Side-chain preferences of a nanobody against a bacterial TusA family sulfurtransferase

The nanobody covered a helical surface of its target, a bacterial sulfurtransferase of the TusA family, where exposed nonpolar side chains lay alongside lysines.

Target sequence: MVSIDLTAIRCPLALVKVKLALKQLEDGEVLCVSLSDIGSRQDVPRFLKKVGYRYSEVSNDENMLTIKISNLR

Starting nanobody (VHH) sequence: QVQLQESGGGLEQPGGSLRLSCATSGVGLYILRIGWYRQAPGKQRELVATFDINEDENYADFVEGRFTISRDNAKNTVYLQMNGLRPEDTAVYYCHAHVINLESSEQADYWGQGTQVTVSS

The two are predicted to dock like this:
Amino acid sequence: MVSIDLTAIRCPLALVKVKLALKQLEDGEVLCVSLSDIGSRQDVPRFLKKVGYRYSEVSNDENMLTIKISNLR
Amino acid sequence: QVQLQESGGGLEQPGGSLRLSCATSGVGLYILRIGWYRQAPGKQRELVATFDINEDENYADFVEGRFTISRDNAKNTVYLQMNGLRPEDTAVYYCHAHVINLESSEQADYWGQGTQVTVSS
Repeated sequence: MVSIDLTAIRCPLALVKVKLALKQLEDGEVLCVSLSDIGSRQDVPRFLKKVGYRYSEVSNDENMLTIKISNLR
Repeated sequence: QVQLQESGGGLEQPGGSLRLSCATSGVGLYILRIGWYRQAPGKQRELVATFDINEDENYADFVEGRFTISRDNAKNTVYLQMNGLRPEDTAVYYCHAHVINLESSEQADYWGQGTQVTVSS
């Protein structure tokens, strides 16, 4: 499992870093991402649904969203 | 910086087809949005088709399903397939990229030199 903390950055850079991290995953790996920016918390899940990534919420409160994303491979 | 190189323009008959290509190159930059604009003589440059950051395709209304944007990430190339060409499609077609610098977070716009599409009347 690869973990990244993106709570200090905003859209669009947060989404860009998620995309780059997903490209670097090995087959069957999971990416765990933490997001705080309201735009990022909307844009990242929207992107994942569009491309067909499966993900689950680890935690979700007013300050932070943490999700686990399964690799497509 | 990003370099954008268009190709594929030319002269066609009404109802004909052309495929435009935009080869992209550059380092340290990530493309947030990329696509095609056009400018006819005496008119303002207008959007034709784009890919946005969510990889959604966006088309101007005048496209009316005749044009399709696509990409080949292995070749760093974006395409515009133009079918059902009409004389009013005559214009210079420009590739456009909106990018972000991964180190500075600065955003910038880059344009190709343009490729002429002419549809005879």

Residues are numbered sequentially along each chain, not by an antibody scheme. At the start, the binder's CDR1 loop placed Tyr30 against target Val16, Lys19 and Leu20, and Leu32 against target Pro12. In CDR2, Ile53 met target Leu15 and Lys19, while Glu55 and Asp56 formed salt bridges with target Lys19 and Lys50, respectively. In CDR3, Ile100 rested on target Leu13 and Leu102 on target Leu20.

All structures were computer models, and the effects on binding were predicted from them rather than measured. Each candidate carried one binder edit and was compared with the best design so far, from which it was made.

1. Leu102→Ile left predicted binding about the same and was not kept. The CDR3 leucine had rested against target Leu20, whereas isoleucine only grazed target Leu13, Val16, Lys17 and Leu20. An aliphatic side chain of the same size appeared acceptable despite the looser fit.

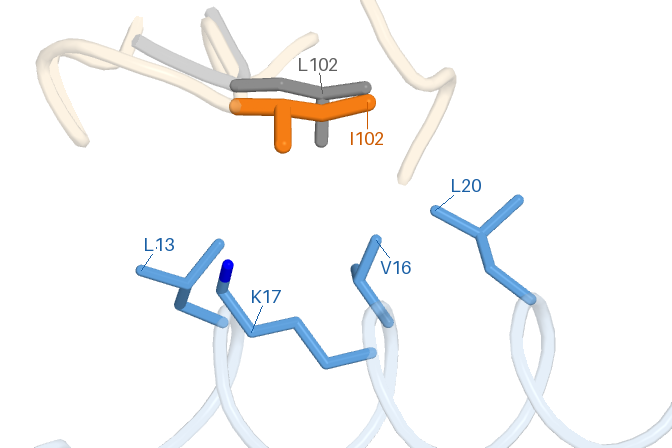
Binder edit Leu102→Ile, with the old side chain in gray, the new one in orange, and target Leu13, Val16, Lys17 and Leu20 in blue. Only one of the repeated predictions is pictured each time, with dashes for its possible hydrogen bonds; some don't hold up in repeat predictions, and the text doesn't count them.

2. The predicted effect of Arg33→Glu was neutral, so the starting design remained the best so far. Neither side chain at this CDR1 position made lasting contact with the target, which probably explained why reversing the charge mattered so little.

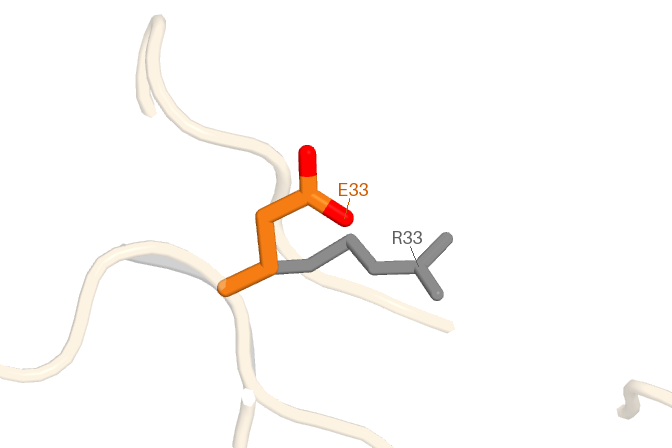
Binder edit Arg33→Glu, with no target residue close enough to be drawn.

3. Asn54→Leu gave a predicted gain and was carried forward. The CDR2 asparagine had only brushed target Leu15, Asp43, Arg46, Phe47 and Lys50. Leucine settled against target Asp43, Arg46 and Phe47, and binder Glu55 also came against that phenylalanine. A nonpolar side chain plausibly suited both the aromatic ring and the carbon portions of its charged neighbours.

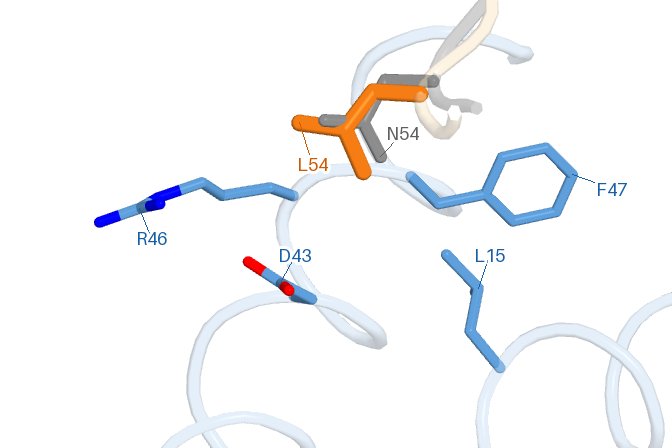
Binder edit Asn54→Leu beside target Leu15, Asp43, Arg46 and Phe47.

4. Ile100→Phe gave a predicted loss and was dropped. Both CDR3 side chains lay against target Leu13, but binder Leu54 lost its contact with target Arg46, as did binder Glu55 with target Phe47. The bulkier ring may have shifted how the nanobody sat on the surface.

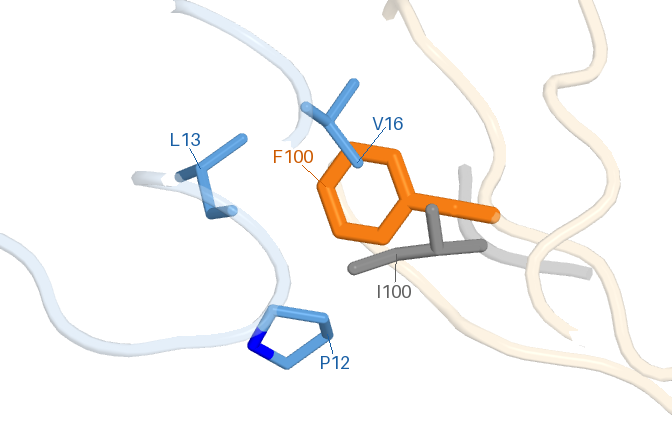
Binder edit Ile100→Phe near target Pro12, Leu13 and Val16.

5. For Leu102→Arg the predicted effect was negative, and leucine stayed. Arginine reached target Val16 and Leu20, as leucine had in this design, while binder Asp56 no longer leaned on target Lys50. A positive charge was probably a poor match for a nonpolar patch flanked by lysines.

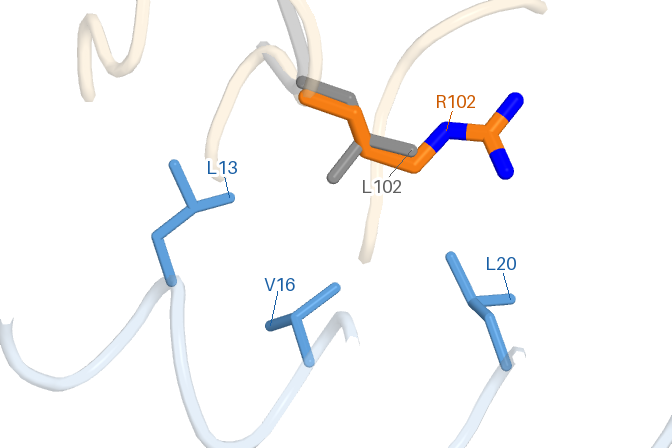
Binder edit Leu102→Arg with target Leu13, Val16 and Leu20.

6. Leu54→Met had a positive predicted effect, making this candidate the best design so far. Methionine remained against target Asp43 and Phe47 but gave up leucine's contact with target Arg46. Its flexible chain may have fitted more comfortably, although the contacts alone did not explain the gain.

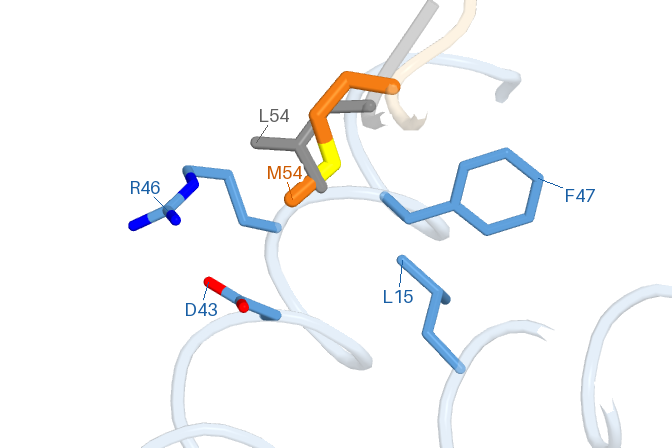
Binder edit Leu54→Met among target Leu15, Asp43, Arg46 and Phe47.

7. Leu102→Trp brought a predicted loss and was set aside. Like leucine, tryptophan lay on target Leu20, so its large ring found no new partner. An added contact between binder Tyr30 and target Lys19 did not compensate, suggesting that shape mattered here as well as nonpolar character.

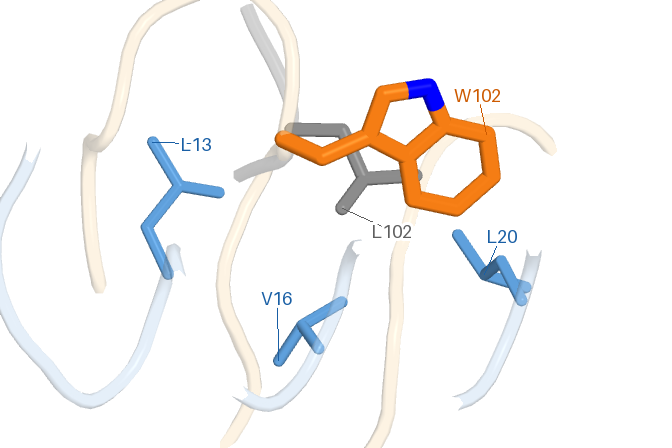
Binder edit Leu102→Trp near target Leu13, Val16 and Leu20.

8. With Leu32→Glu the predicted loss was large, and the edit was discarded. Glutamate still met target Pro12 from CDR1, while binder Ile100 shifted from target Leu13 to target Pro12. The likely cost was stripping water from a carboxylate beside a proline ring, which could offer it neither a countercharge nor a hydrogen bond.

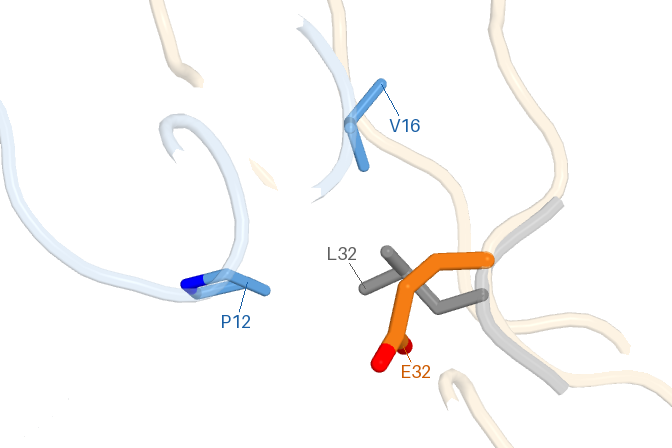
Binder edit Leu32→Glu beside target Pro12 and Val16.

9. Asp56→Glu made no appreciable predicted difference, so aspartate was retained. Its salt bridge from CDR2 to target Lys50 gave way to a simple close contact with the same lysine. Keeping a negative charge nearby may have been sufficient.

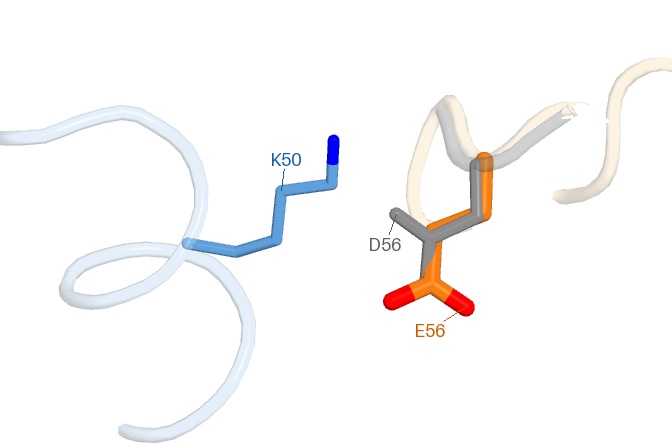
Binder edit Asp56→Glu next to target Lys50.

10. Ile100→Phe, now made in the design carrying Met54, had a negative predicted effect and was not adopted. Contact with target Leu13 persisted. Binder Tyr30 gained contact with target Lys19 and binder Asp56 formed a salt bridge with target Arg46, but binder Leu102 came away from target Leu20. As before, the ring seemed to be accommodated at the expense of packing elsewhere.

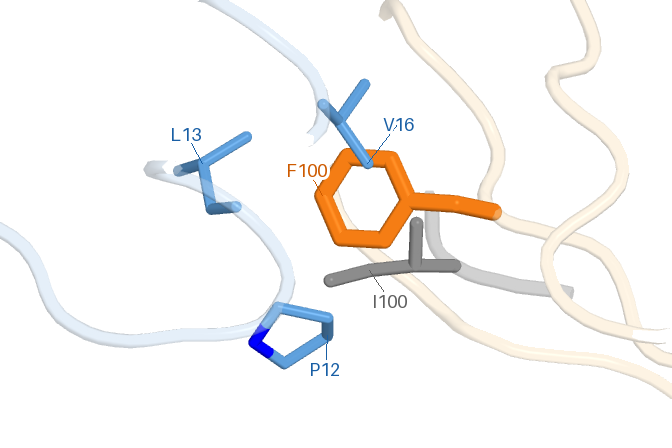
Binder edit Ile100→Phe with target Pro12, Leu13 and Val16.

11. Met54→Phe produced a predicted gain and entered the best design so far. Phenylalanine kept methionine's contacts with target Asp43 and Phe47 and extended to target Leu15 and Arg46, although binder Ile53 lost touch with that leucine. The broad, flat ring probably filled this space between the target's helices more completely.

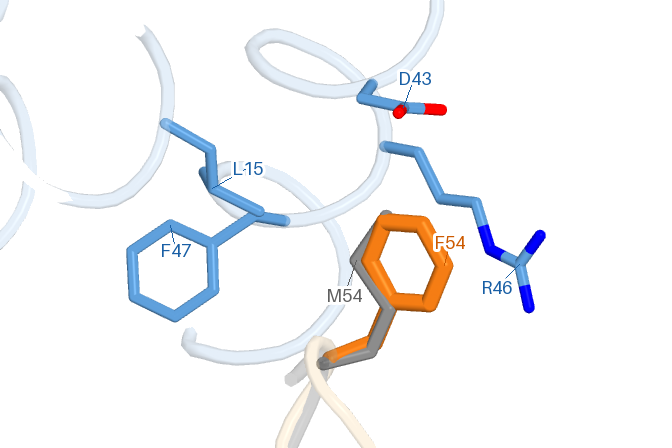
Binder edit Met54→Phe among target Leu15, Asp43, Arg46 and Phe47.

12. The predicted effect of Ile100→Tyr was strongly negative, and isoleucine stayed. Tyrosine still lay against target Leu13, but binder Glu55 lost both its contact with target Phe47 and its backbone hydrogen bond to target Lys50. Together with the phenylalanine results, this suggested that an aromatic ring here disturbed the wider interface, with the hydroxyl perhaps adding a further cost.

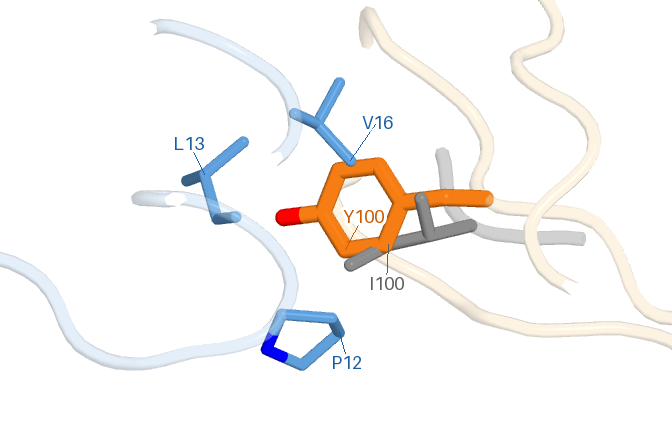
Binder edit Ile100→Tyr near target Pro12, Leu13 and Val16.

13. Glu55→Gln led to a predicted loss and was not kept. Glutamate had formed a salt bridge with target Lys19, rested on target Phe47 and made a backbone hydrogen bond to target Lys50, whereas glutamine only skimmed these residues. Because the two side chains are similar in size, the charge was probably what held this part of CDR2 in place.

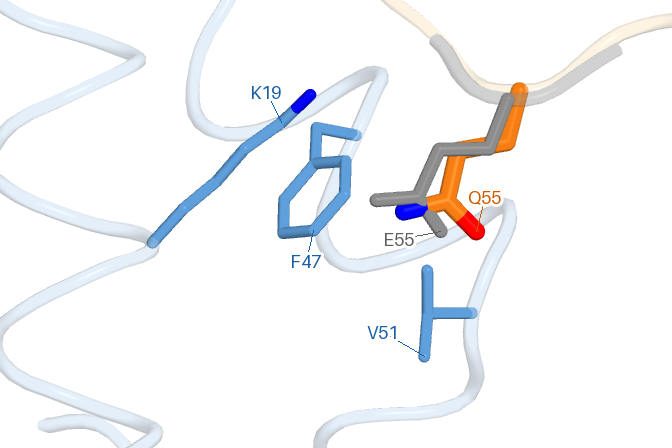
Binder edit Glu55→Gln with target Lys19, Phe47 and Val51.

14. For Phe54→Tyr the predicted effect was negative, leaving phenylalanine in place. Tyrosine kept the contacts with target Leu15, Asp43, Arg46 and Phe47 and added a hydrogen bond to that aspartate. Binder Ile53 regained target Leu15, while binder Glu55 lost its backbone hydrogen bond to target Lys50. The new bond may not have repaid the cost of taking the hydroxyl out of water.

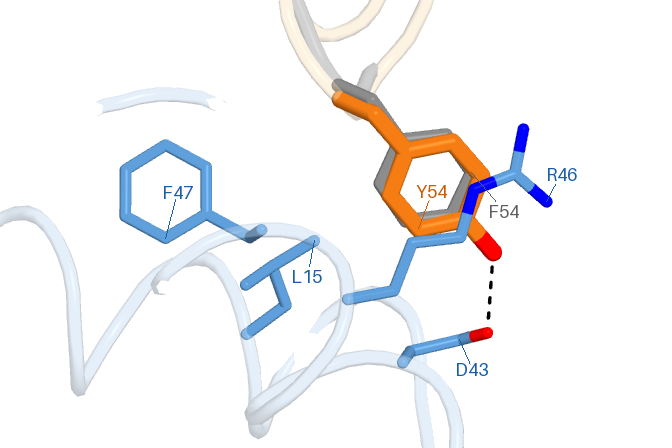
Binder edit Phe54→Tyr beside target Leu15, Asp43, Arg46 and Phe47.

15. Tyr30→Val resulted in a predicted loss and was dropped. Tyrosine had spanned target Val16 and Leu20 from CDR1, but valine reached only the former and was apparently too short. New contacts of binder Ile53 with target Leu15 and binder Leu102 with target Val16 did not make up the difference.

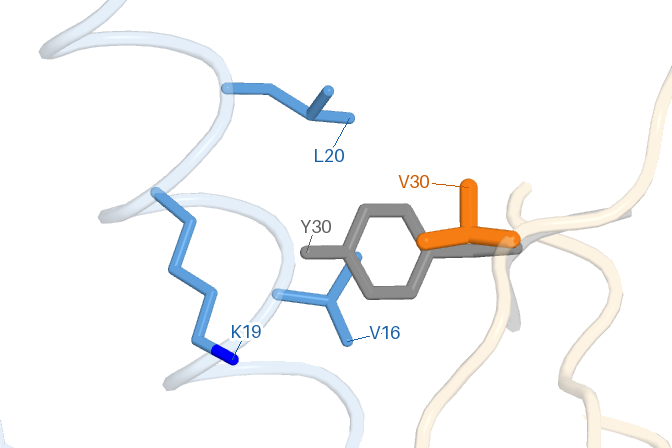
Binder edit Tyr30→Val near target Val16, Lys19 and Leu20.

16. Ile53→Leu yielded a predicted gain and was carried forward alongside binder Phe54. The backbone hydrogen bond to target Lys19 survived, and leucine added a contact with target Leu15 that isoleucine lacked in this design. Moving the branch point farther from the backbone may have let both neighbouring CDR2 side chains reach that residue.

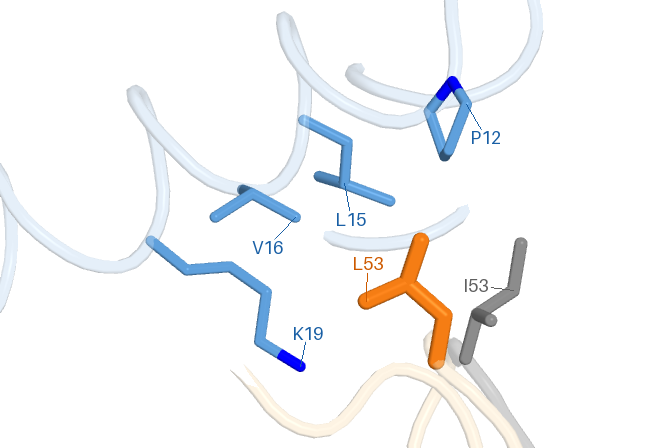
Binder edit Ile53→Leu with target Pro12, Leu15, Val16 and Lys19.

17. Leu102→Asn had a negative predicted effect and was set aside. Leucine's firm contact with target Leu20 was replaced by glancing ones with target Leu13, Lys17 and Leu20. The polar amide presumably covered this nonpolar patch poorly, since isoleucine had also sat loosely but without a predicted cost.

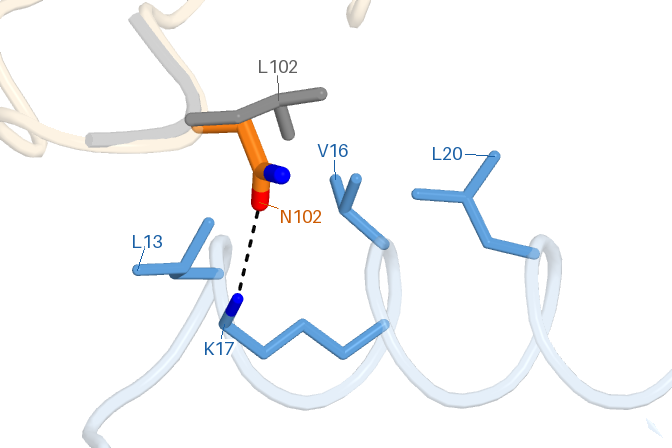
Binder edit Leu102→Asn among target Leu13, Val16, Lys17 and Leu20.

18. Tyr30→Trp caused a large predicted loss, so tyrosine remained. Tryptophan still covered target Val16 and Leu20, but it lay against target Lys19 without the hydrogen bond that tyrosine had made in this design. The missing bond and greater bulk may both have contributed, though the contacts did not fully account for the size of the loss.

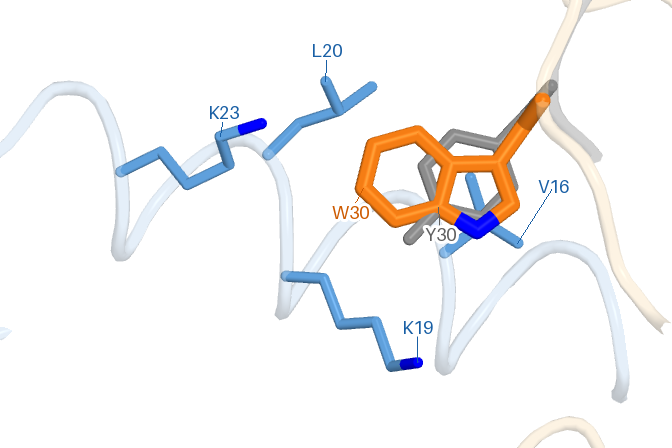
Binder edit Tyr30→Trp beside target Val16, Lys19, Leu20 and Lys23.

19. With Tyr30→His the predicted effect was negative, and the edit was not adopted. Histidine kept the contact with target Val16 but lost both target Leu20 and the hydrogen bond to target Lys19. The smaller, more polar ring seemed to lack the reach of tyrosine.

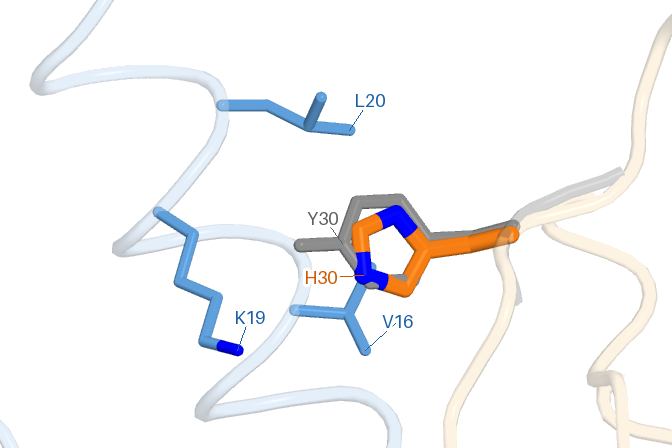
Binder edit Tyr30→His near target Val16, Lys19 and Leu20.

The best design overall was candidate 16, which differed from the start by Ile53→Leu + Asn54→Phe. Its predicted gain over the starting nanobody was large, although confidence in its modelled interface was only moderate.

Final sequence: QVQLQESGGGLEQPGGSLRLSCATSGVGLYILRIGWYRQAPGKQRELVATFDLFEDENYADFVEGRFTISRDNAKNTVYLQMNGLRPEDTAVYYCHAHVINLESSEQADYWGQGTQVTVSS

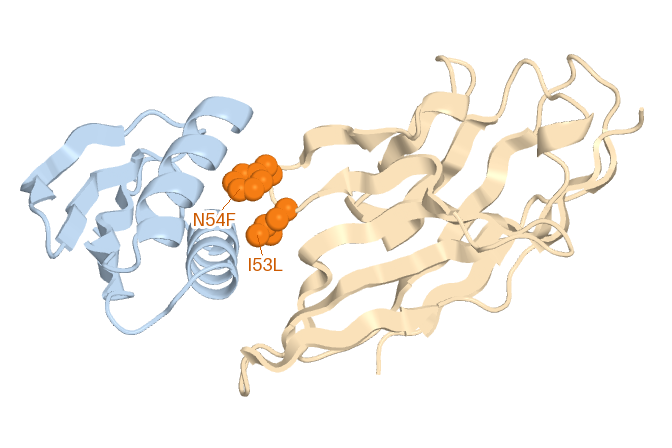
The whole final complex, with the target in pale blue, the binder in pale orange, and the side chains changed by Ile53→Leu + Asn54→Phe as orange spheres.

Overall, the predictions favored closely fitted nonpolar side chains bordered by acidic ones. At binder position 54 they preferred a large nonpolar group against target Leu15, Asp43, Arg46 and Phe47, with phenylalanine the best of those tried, and beside it Leu53 to reach target Leu15. They also favored a negative charge at binder position 55 for target Lys19. Binder Asp56 ended in salt bridges with target Arg46 and Lys50, though glutamate had served about equally in an earlier design.

Outside CDR2, the predictions favored binder Tyr30 across target Val16, Lys19 and Leu20, together with medium-sized aliphatic binder residues: Leu32 on target Pro12, Ile100 on target Leu13, and leucine or isoleucine at 102 near target Leu20. They weighed most heavily against glutamate at binder position 32, tyrosine at 100 and tryptophan at 30. They also disfavored valine or histidine at 30, an added hydroxyl at 54, loss of the charge at 55, phenylalanine at 100, and arginine, asparagine or tryptophan at 102.